The starting design is an 88-residue helical minibinder, and its target is a bacterial thioredoxin domain-containing protein.

Target sequence: MKQEITKADAWLVVCLCADWCGTCKQYRQPFEALAAQFPQMRFVWLDVEDREDVAGDLDIETFPSILVAQGEQARFLGPVLPQSGVLARMLQSLPTDAAARPADVLEAQDLLQRLLRADDLQDVLR

Starting binder sequence: MSEEEEEELEKKIEAVKEKRRARWKAIREIFETAWDKFMELRKEAGGGLDDEEDELLEQARDKIMQKMYKFQRAQFKALKKELKKKAQ

The two are predicted to dock like this:
């Protein structure tokens, strides 16, 4: 069953990937395992070439990249090394760091708005 | 800029975007085919018995693919900027 999460309290974690990216393919299973550790958060796998309608003109320098958002506020956007444990530590700390924001807040907010408007995104575990 | 001029600009940008997608796909397929053949011949020559070497090759492939992706995106951004400049 899908778990309904209110807009204001919802945590969203999106892996931005491309089909040709070997690092992304290796990260899929660790990303799913992480989703199981944070069942209260929604984890989404987004191929930026398959979903250009959502990714838009986003200029990703390194794949994979991660967007973390709470409600309508982007909290992080950038590359995360799959094997460093950085994402797990970030997800543990962001709920208590109310000031954390991406370096390019406008780009992250634009991406987030397109993500929130999409009605066909599926959680990686659900 | 008039509504007709804006519509024409958007049409040109979409055409450039579509050509870019097709070219990027073609470049990617050429590279992937060549890479697969390289790995096949390396295996036939007795390669692939060293996990460290295989990992380094996978990292190198990934770095090349990401650089090629980045370059084609930068070229598209430059062309889009030029189209907007010419429309004014």
């Amino acid at each position: 069953m899908k778990q309904e999460i209110t807009k204001a309290d919802a945590w969203l974690v999106v892996c931005l990937c491309a089909d040709w990216c070997g690092t992304c393919k290796q990260y899929r299973q660790p990303f799913e395992a992480l989703a199981a550790q944070f069942p209260q958060m929604r984890f989404v796998w987004l191929d930026v070439e398959d979903r250009e309608d959502v990714a838009g003109d986003l200029d990703i320098e390194t794949f994979p990249s991660i967007l973390v958002a709470q409600g309508e506020q982007a909290r992080f956007l950038g590359p995360v090394l799959p094997q460093s444990g950085v994402l797990a530590r970030m997800l543990q700390s962001l709920p208590t760091d109310a000031a954390a924001r991406p370096a390019d807040v406008l780009e992250a907010q634009d991406l987030l708005q397109r993500l929130l408007r999409a009605d066909d995104l599926q959680d990686v575990l659900r | 800029m008039s509504e007709e001029e804006e519509e024409e600009l958007e049409k040109k940008i979409e055409a450039v975007k579509e050509k870019r997608r097709a070219r990027w796909k073609a470049i990617r397929e050429i590279f992937e085919t060549a890479w697969d053949k390289f790995m096949e011949l390396r295996k036939e020559a007795g390669g692939g018995l060293d996990d460290e070497e295989d990992e380094l090759l996978e990292q190198a492939r990934d770095k090349i693919m990401q650089k090629m992706y980045k370059f084609q995106r930068a070229q598209f951004k430059a062309l889009k900027k030029e189209l907007k400049k010419k429309a004014q």

None of these binders has been made or assayed, so all structures and outcomes are computed rather than measured.

The binder lays two helices against a surface formed mostly of target loops. Its W24 and R28 in helix 1, and M65, Q66 and Y69 in helix 2, gather around the target's W20. Nearby, binder R61 and D62 hydrogen-bond to the target stretch from W20 to T23. Farther along, binder R21, K77 and K80 form salt bridges with the target's E52, D59 and D57, respectively. This design is the first running best, and every swap is in the binder.

Problem 1. W24 in helix 1 leans on target W20 and hydrogen-bonds to E49, while Y69 in helix 2 rests against target W20, E49 and F63. Briefly, what are W24R and Y69I predicted to do to binding?

Solution. They are predicted to impair it severely, and the variant cannot be placed reliably on the target. Removing both rings probably strips away much of the surface that holds target W20, though neither swap can be blamed alone.

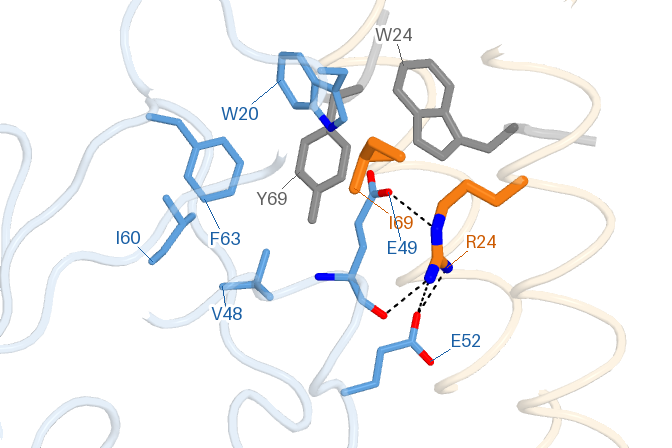
Y69I and W24R near target W20, E49 and F63, with old side chains in gray, new ones in orange and target residues in blue. Here and below, any dashes link polar atoms that lie close in one sampled model; the text counts only contacts that most of the models share.

Problem 2. K17 in helix 1 has no regular partner, whereas M65 and Y69 in helix 2 both touch target W20. Is the K17P, M65I and Y69P variant expected to be a stronger binder?

Solution. No, it is predicted to be far weaker, with no dependable bound structure. Proline lacks the backbone NH that a helix uses for hydrogen bonding, so both helices may be distorted on top of losing the tyrosine ring.

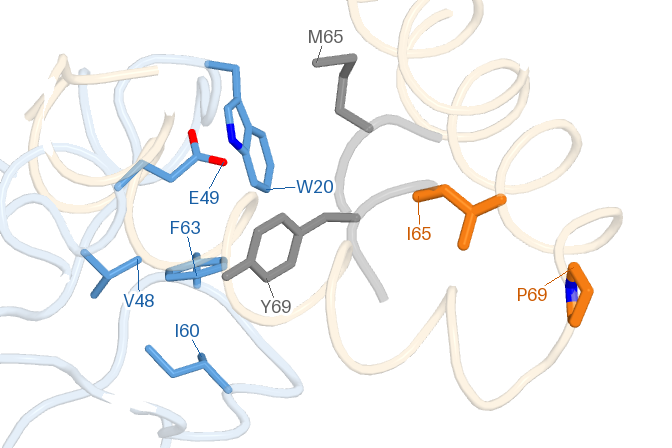
Y69P and M65I, overlaid on the earlier design's pose, beside target W20, E49 and F63.

Problem 3. In helix 2, E58 makes no lasting contact, and Y69 meets target W20, E49 and F63. Would the E58Y and Y69I variant outcompete the running best?

Solution. No, it is predicted to lose by a wide margin, and its placement is uncertain. Y69I is shared with the first trial, which casts suspicion on it. A short, branched isoleucine probably cannot cover the same surface as a flat ring.

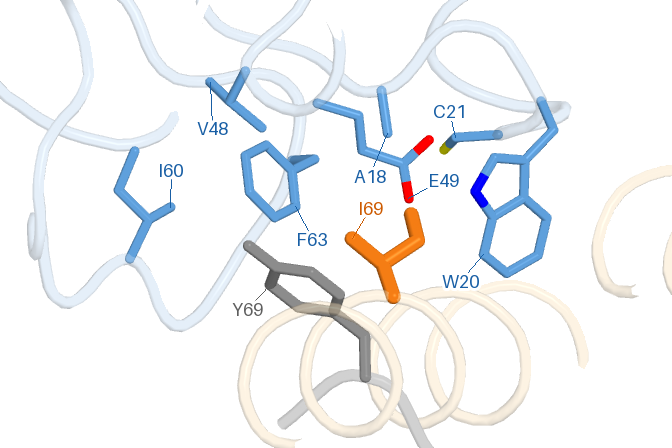
Y69I among target W20, V48, E49, I60 and F63.

Problem 4. E58A trims the same unengaged glutamate, and K80P replaces a lysine near the end of helix 2 that pairs with target D57. Do they make the modelled binder stick better?

Solution. No, predicted binding stays roughly where it was, and the swaps are not kept. Neither new residue engages the target. Binder W24 loses its contacts and Q66 its packing with target F63, but binder R28 and R73 gain salt bridges to target E49 and D57, and binder Y69 reaches target V48. These shifts may balance, and a proline this near the helix end may disturb little.

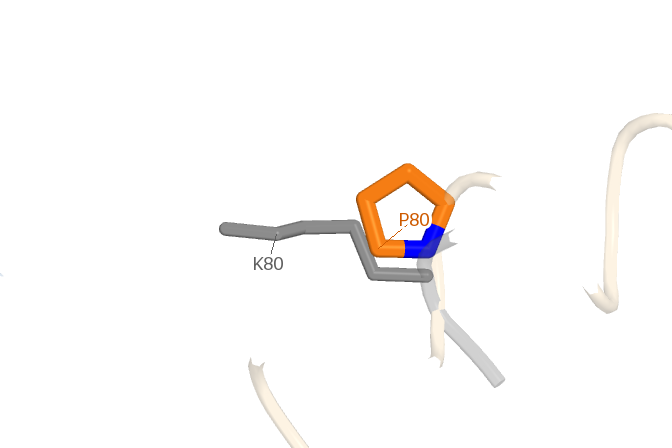
K80P, with the old binder overlaid on the new pose and no target residue near enough to draw.

Problem 5. In helix 1, R28 lies against target W20 and E32 grazes it, while Y69 meets it from helix 2. Is it true that R28F, E32N and Y69F would leave predicted binding unaffected?

Solution. No, predicted binding drops sharply, leaving no trustworthy complex. Phenylalanine keeps the ring at position 69, so the tyrosine hydroxyl may matter. The fault could equally lie in helix 1, for instance in the loss of a positive charge near target E49.

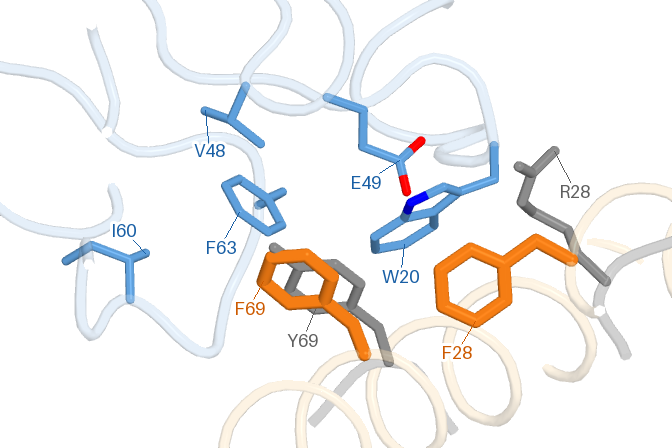
Y69F and R28F beside target W20, E49 and F63.

Problem 6. Consider R21K, at a helix 1 arginine that lies along target E52 and pairs with its charge, together with E58I, at a helix 2 position without a partner. Do they raise, lower or preserve predicted binding?

Solution. They preserve it in the model, and the starting design remains the running best. The shorter K21 only brushes target E52. Compensation may come from binder R28, which now pairs with target E49, and binder K77, which hydrogen-bonds to the backbone of target D57.

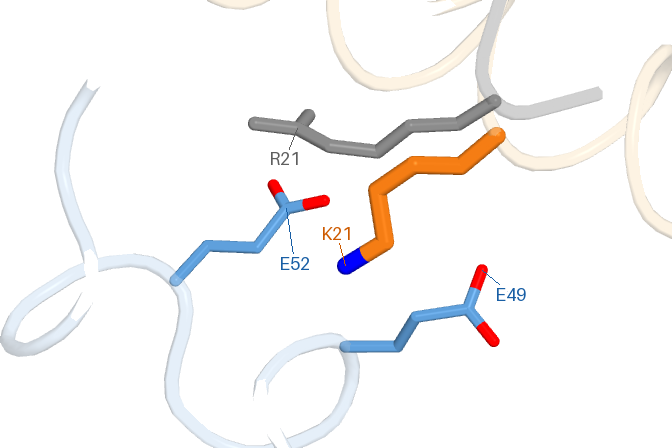
R21K near target E49 and E52.

Problem 7. Along helix 2, D62 hydrogen-bonds to target T23 and the G22 backbone, M65 touches target W20, and R73 skims target G56, D57 and L58. In brief, how do D62A, M65I and R73H affect predicted binding?

Solution. They are predicted to impair it greatly, and no clear binding arrangement emerges. Alanine cannot make the aspartate's hydrogen bonds, and isoleucine may fit against tryptophan less well than flexible methionine. The trial does not separate the three swaps.

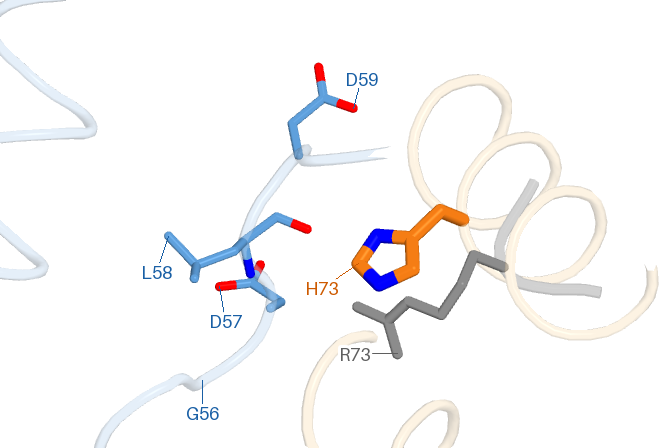
R73H beside target G56, D57, L58 and D59.

Problem 8. E32 in helix 1 just reaches target W20. Q66 in helix 2 fits against target W20 and F63 and hydrogen-bonds to the latter's backbone. Is the E32K and Q66D variant predicted to be a stronger binder?

Solution. No, it is computed to be much weaker, and its contacts cannot be read reliably. Aspartate is shorter than glutamine and would put a charge against aromatic rings on an already acidic surface. That seems the likelier cause, although E32K may contribute.

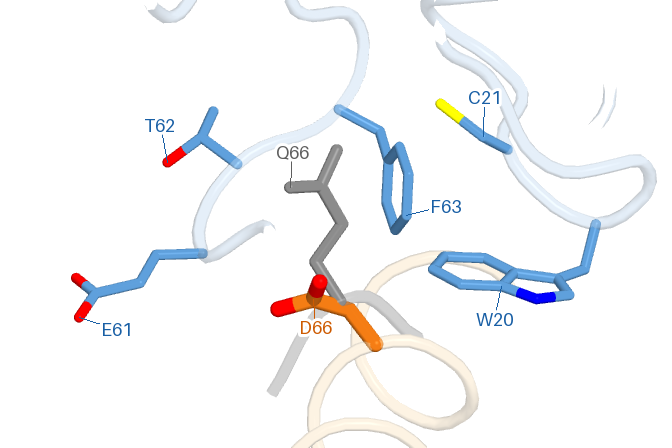
Q66D near target W20, E61, T62 and F63.

Problem 9. In helix 1, R21 pairs with target E52, and W24 contacts target W20 and E49. In helix 2, K77 pairs with target D59. Would the R21N, W24V and K77Y variant outcompete the running best?

Solution. No, it is expected to lose badly. N21 and V24 fall out of contact, Y77 only grazes target E52, G56 and D57, and binder K80 loses its salt bridge. Binder R28 and K70 form new bridges to target E49 and D59, but these apparently cannot make up for the lost ring and charges.

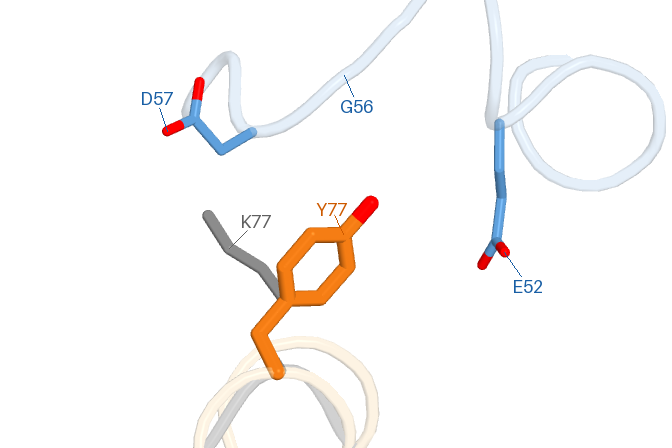
K77Y near target E52, G56 and D57, with the old binder overlaid on the new pose.

Problem 10. R21 in helix 1 and K80 in helix 2 pair with target E52 and D57, while D62 in helix 2 hydrogen-bonds to target G22 and T23. In your view, do R21K, D62Q and K80H make the modelled binder stick better?

Solution. No, they make predicted binding worse. Q62 still hydrogen-bonds to target T23 and reaches the F63 backbone, but it leaves G22. The salt bridges at binder positions 21, 77 and 80 all disappear. R21K and a swap at 80 were each tolerated earlier, so the cost may come from D62Q or from these losses adding up.

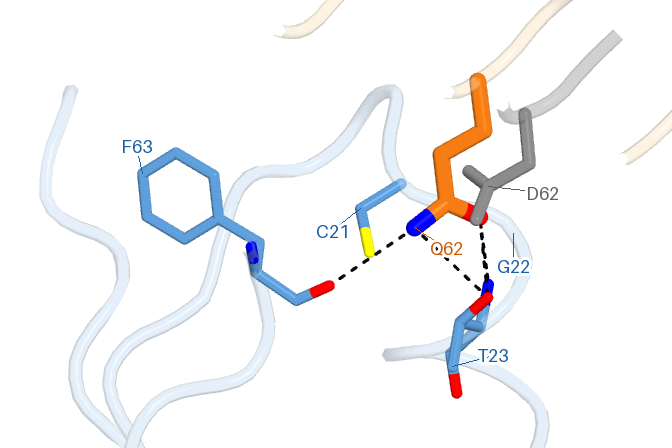
D62Q beside target C21, G22, T23 and F63.

Problem 11. R28 in helix 1 touches target W20, and K77 in helix 2 forms a salt bridge with target D59. Is it true that R28K and K77M would leave predicted binding unaffected?

Solution. Yes, it is essentially unaffected in the model, and neither swap is kept. K28 stays against target W20 and adds a salt bridge to E49, while M77 settles against target D57. The charge pair gained may offset the one lost.

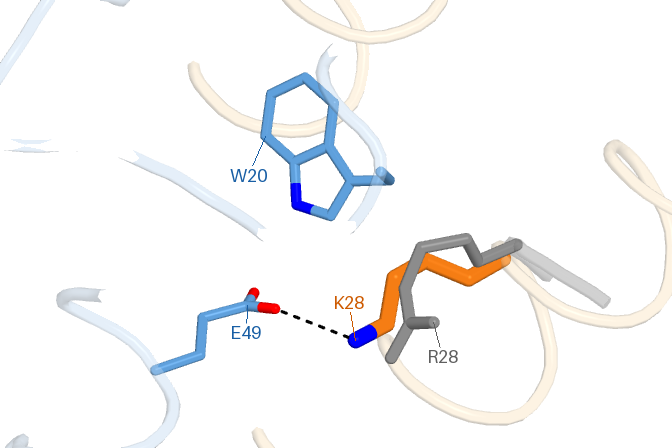
R28K with target W20 and E49.

Problem 12. Consider W24Y and R28K in helix 1, with Q66M in helix 2. All the old residues touch target W20, and W24 and Q66 also hydrogen-bond to target E49 and the F63 backbone, respectively. Do the swaps raise, lower or preserve predicted binding?

Solution. They are predicted to preserve it, so the running best is unchanged. Y24 and K28 both engage target E49 in place of W20. M66 gives up the backbone hydrogen bond but lies against target W20, E61 and F63, and binder K80 loses its salt bridge. Position 66 appears to accept a long, uncharged side chain even without a polar tip.

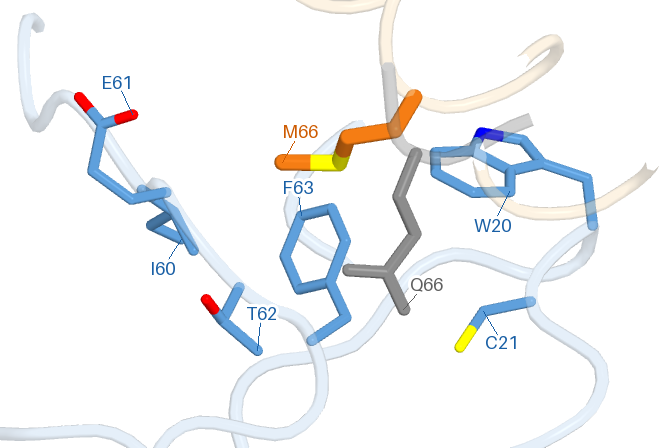
Q66M among target W20, I60, E61, T62 and F63.

Problem 13. In helix 2, D62 hydrogen-bonds to target G22 and T23, and K80 pairs with target D57. Briefly, what is the predicted effect of D62K and K80R on binding?

Solution. They impair predicted binding heavily, and the binder finds no convincing position. K80R keeps its charge, which makes D62K the likelier cause. Target G22 and T23 begin a helix, where exposed backbone NH groups favor an acceptor such as aspartate. Glutamine could partly fill that role, whereas alanine and lysine could not.

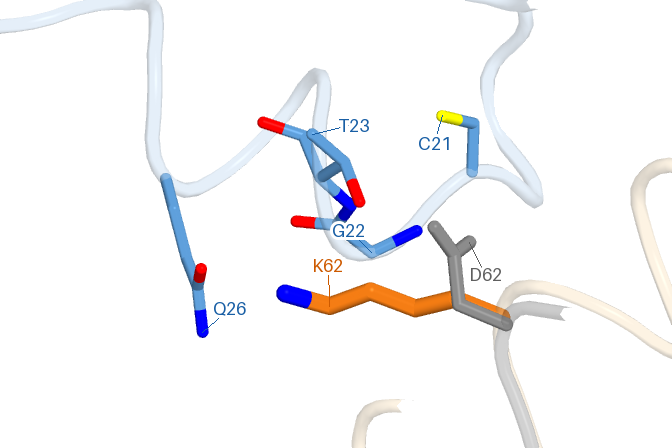
D62K, overlaid on the earlier design's pose, near target C21, G22, T23 and Q26.

Problem 14. R21 in helix 1 pairs with target E52, and Y69 in helix 2 sits against target W20, E49 and F63. Is the R21Y and Y69I variant expected to be a stronger binder?

Solution. No, it is predicted to be far weaker, without a reliable bound structure. Y69I has now fared badly with three different companions, which suggests that the tyrosine is important. Losing the charge at binder position 21 may add to the damage.

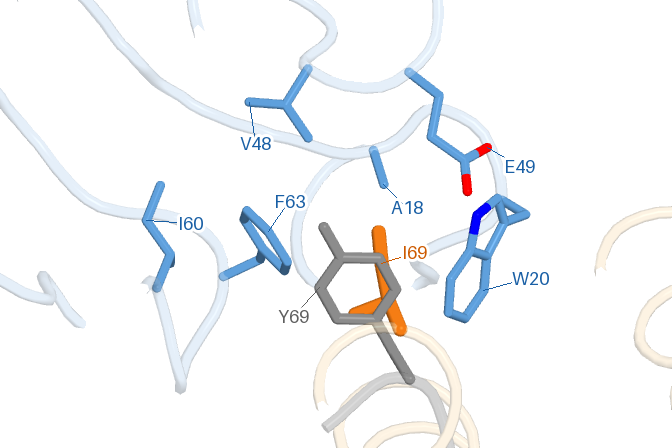
Y69I near target A18, W20, E49 and F63.

Problem 15. In helix 2, Q66 contacts target W20 and F63, and K70, a turn away, only grazes target E61. Would the Q66M and K70R variant outcompete the running best?

Solution. Yes, plausibly it would. It is predicted to bind better and becomes the running best, carrying both swaps forward. M66 spreads across target W20, E61, T62 and F63. R70 lies along target E61 and forms a salt bridge with D59, which binder K77 gives up. Binder R28 and R73 also gain bridges to target E49 and D57. Q66M brought no net gain in trial 12, so arginine's long reach may be the difference, but neither swap is tested alone.

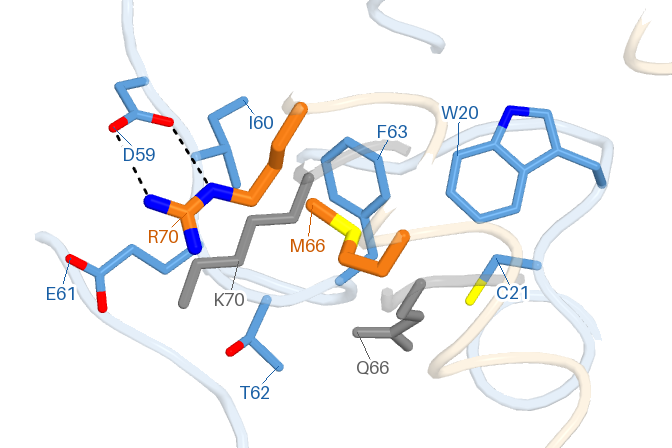
Q66M and K70R beside target W20 and the stretch from D59 to F63.

Problem 16. In the new running best, K17 in helix 1 brushes target E52, and E55 in helix 2 has no consistent partner. Do K17R and E55N make the modelled binder stick better?

Solution. No, predicted binding stays about level, and the swaps are dropped. R17 still only brushes target E52, and N55 remains unengaged. Both positions seem peripheral.

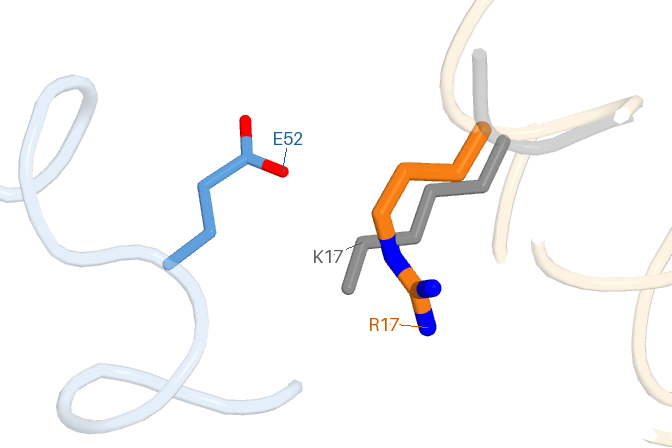
K17R near target E52.

Problem 17. In helix 1, K17 grazes target E52, and R28 contacts target W20 and E49. In helix 2, R73 pairs with target E52 and D57 and hydrogen-bonds to the G56 backbone. Is it true that K17R, R28K and R73M would leave predicted binding unaffected?

Solution. Yes, predicted binding is essentially unchanged, and the running best stands. M73 only skims target D57 and L58, while K28 keeps the arginine's partners. Binder R17 now pairs with target D57, and binder F76 and K77 rest against target D57 and D59, which may cover the loss at position 73.

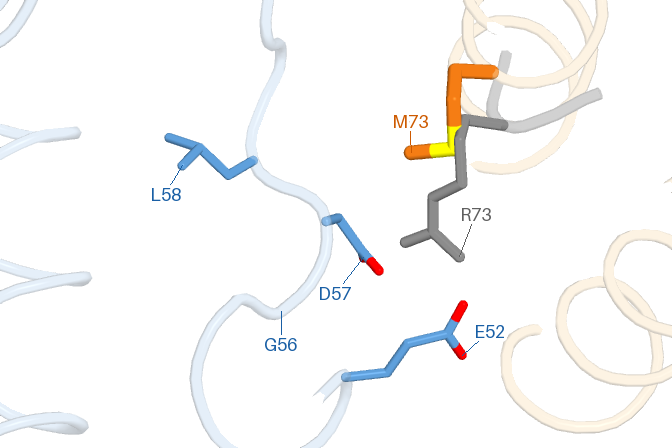
R73M with target E52, G56, D57 and L58.

Problem 18. Consider K17R and R28K again, at the helix 1 residues that respectively graze target E52 and contact target W20 and E49. This time R61Q joins them, replacing a helix 2 arginine that hydrogen-bonds to the target's W20 backbone. Do they raise, lower or preserve predicted binding?

Solution. They preserve it in the model, and none is kept. R17 and Q61 make no lasting contact, K28 retains only its pairing with target E49, and binder D62 comes against target C21. The hydrogen bond from R61 appears dispensable here.

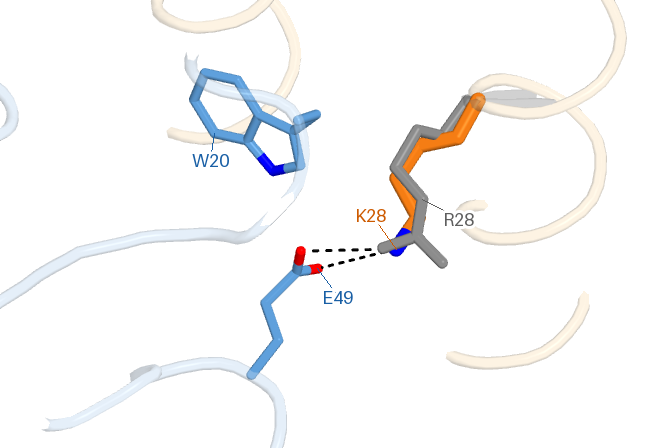
R28K beside target W20 and E49.

Problem 19. R23 in helix 1 has no regular target partner. In helix 2, R73 engages target E52, G56 and D57, and K77 leans on target D57. Briefly, what are R23K, R73M and K77R predicted to do to binding?

Solution. They are predicted to improve it, and all three enter the running best. K23 stays out of contact, while M73 and the neighboring F76 press against target D57. R77 lies along target D57 and D59, hydrogen-bonding to the backbone of the former and forming a salt bridge with the latter. R73M gave no net gain in trial 17, so the broad, charged tip of R77 is a plausible source of the improvement, though the swaps may act together.

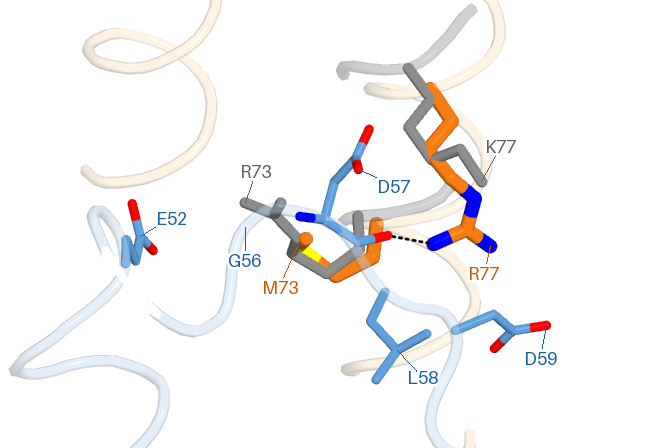
R73M and K77R near target E52, G56, D57, L58 and D59.

The overall best design is that of trial 19. It carries R23K, Q66M, K70R, R73M and K77R, and is predicted to bind far better than the starting design.

Final binder sequence: MSEEEEEELEKKIEAVKEKRRAKWKAIREIFETAWDKFMELRKEAGGGLDDEEDELLEQARDKIMMKMYRFQMAQFRALKKELKKKAQ

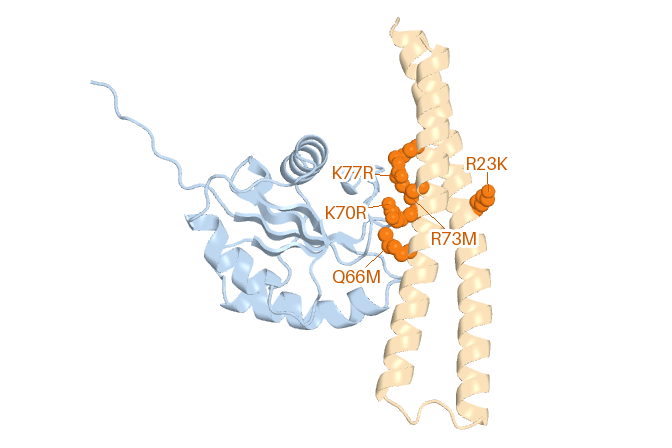
The whole final complex, with the target in pale blue, the binder in pale orange and the side chains that differ from the start as orange spheres.

The predictions favor a binder that surrounds target W20 and F63 with large side chains: an aromatic residue at 24, methionine at 65 and 66, and tyrosine at 69. Every variant lacking Y69 fares far worse, although each also carries other swaps. Beside this cluster, the predictions favor aspartate at binder position 62 to accept hydrogen bonds from target G22 and T23.

Along the target's acidic loop from D57 to E61, the favored combination is arginine at binder positions 70 and 77, with M73 and F76 lying against target D57. Binder positions 21 and 28 accept either arginine or lysine facing target E52 and E49, while binder positions 55, 58, 61 and 80 appear more forgiving. The predictions argue against replacing Y69 or D62, putting aspartate at 66, placing proline in the middle of a helix, and removing the ring at 24 together with the positive charges at 21 and 77.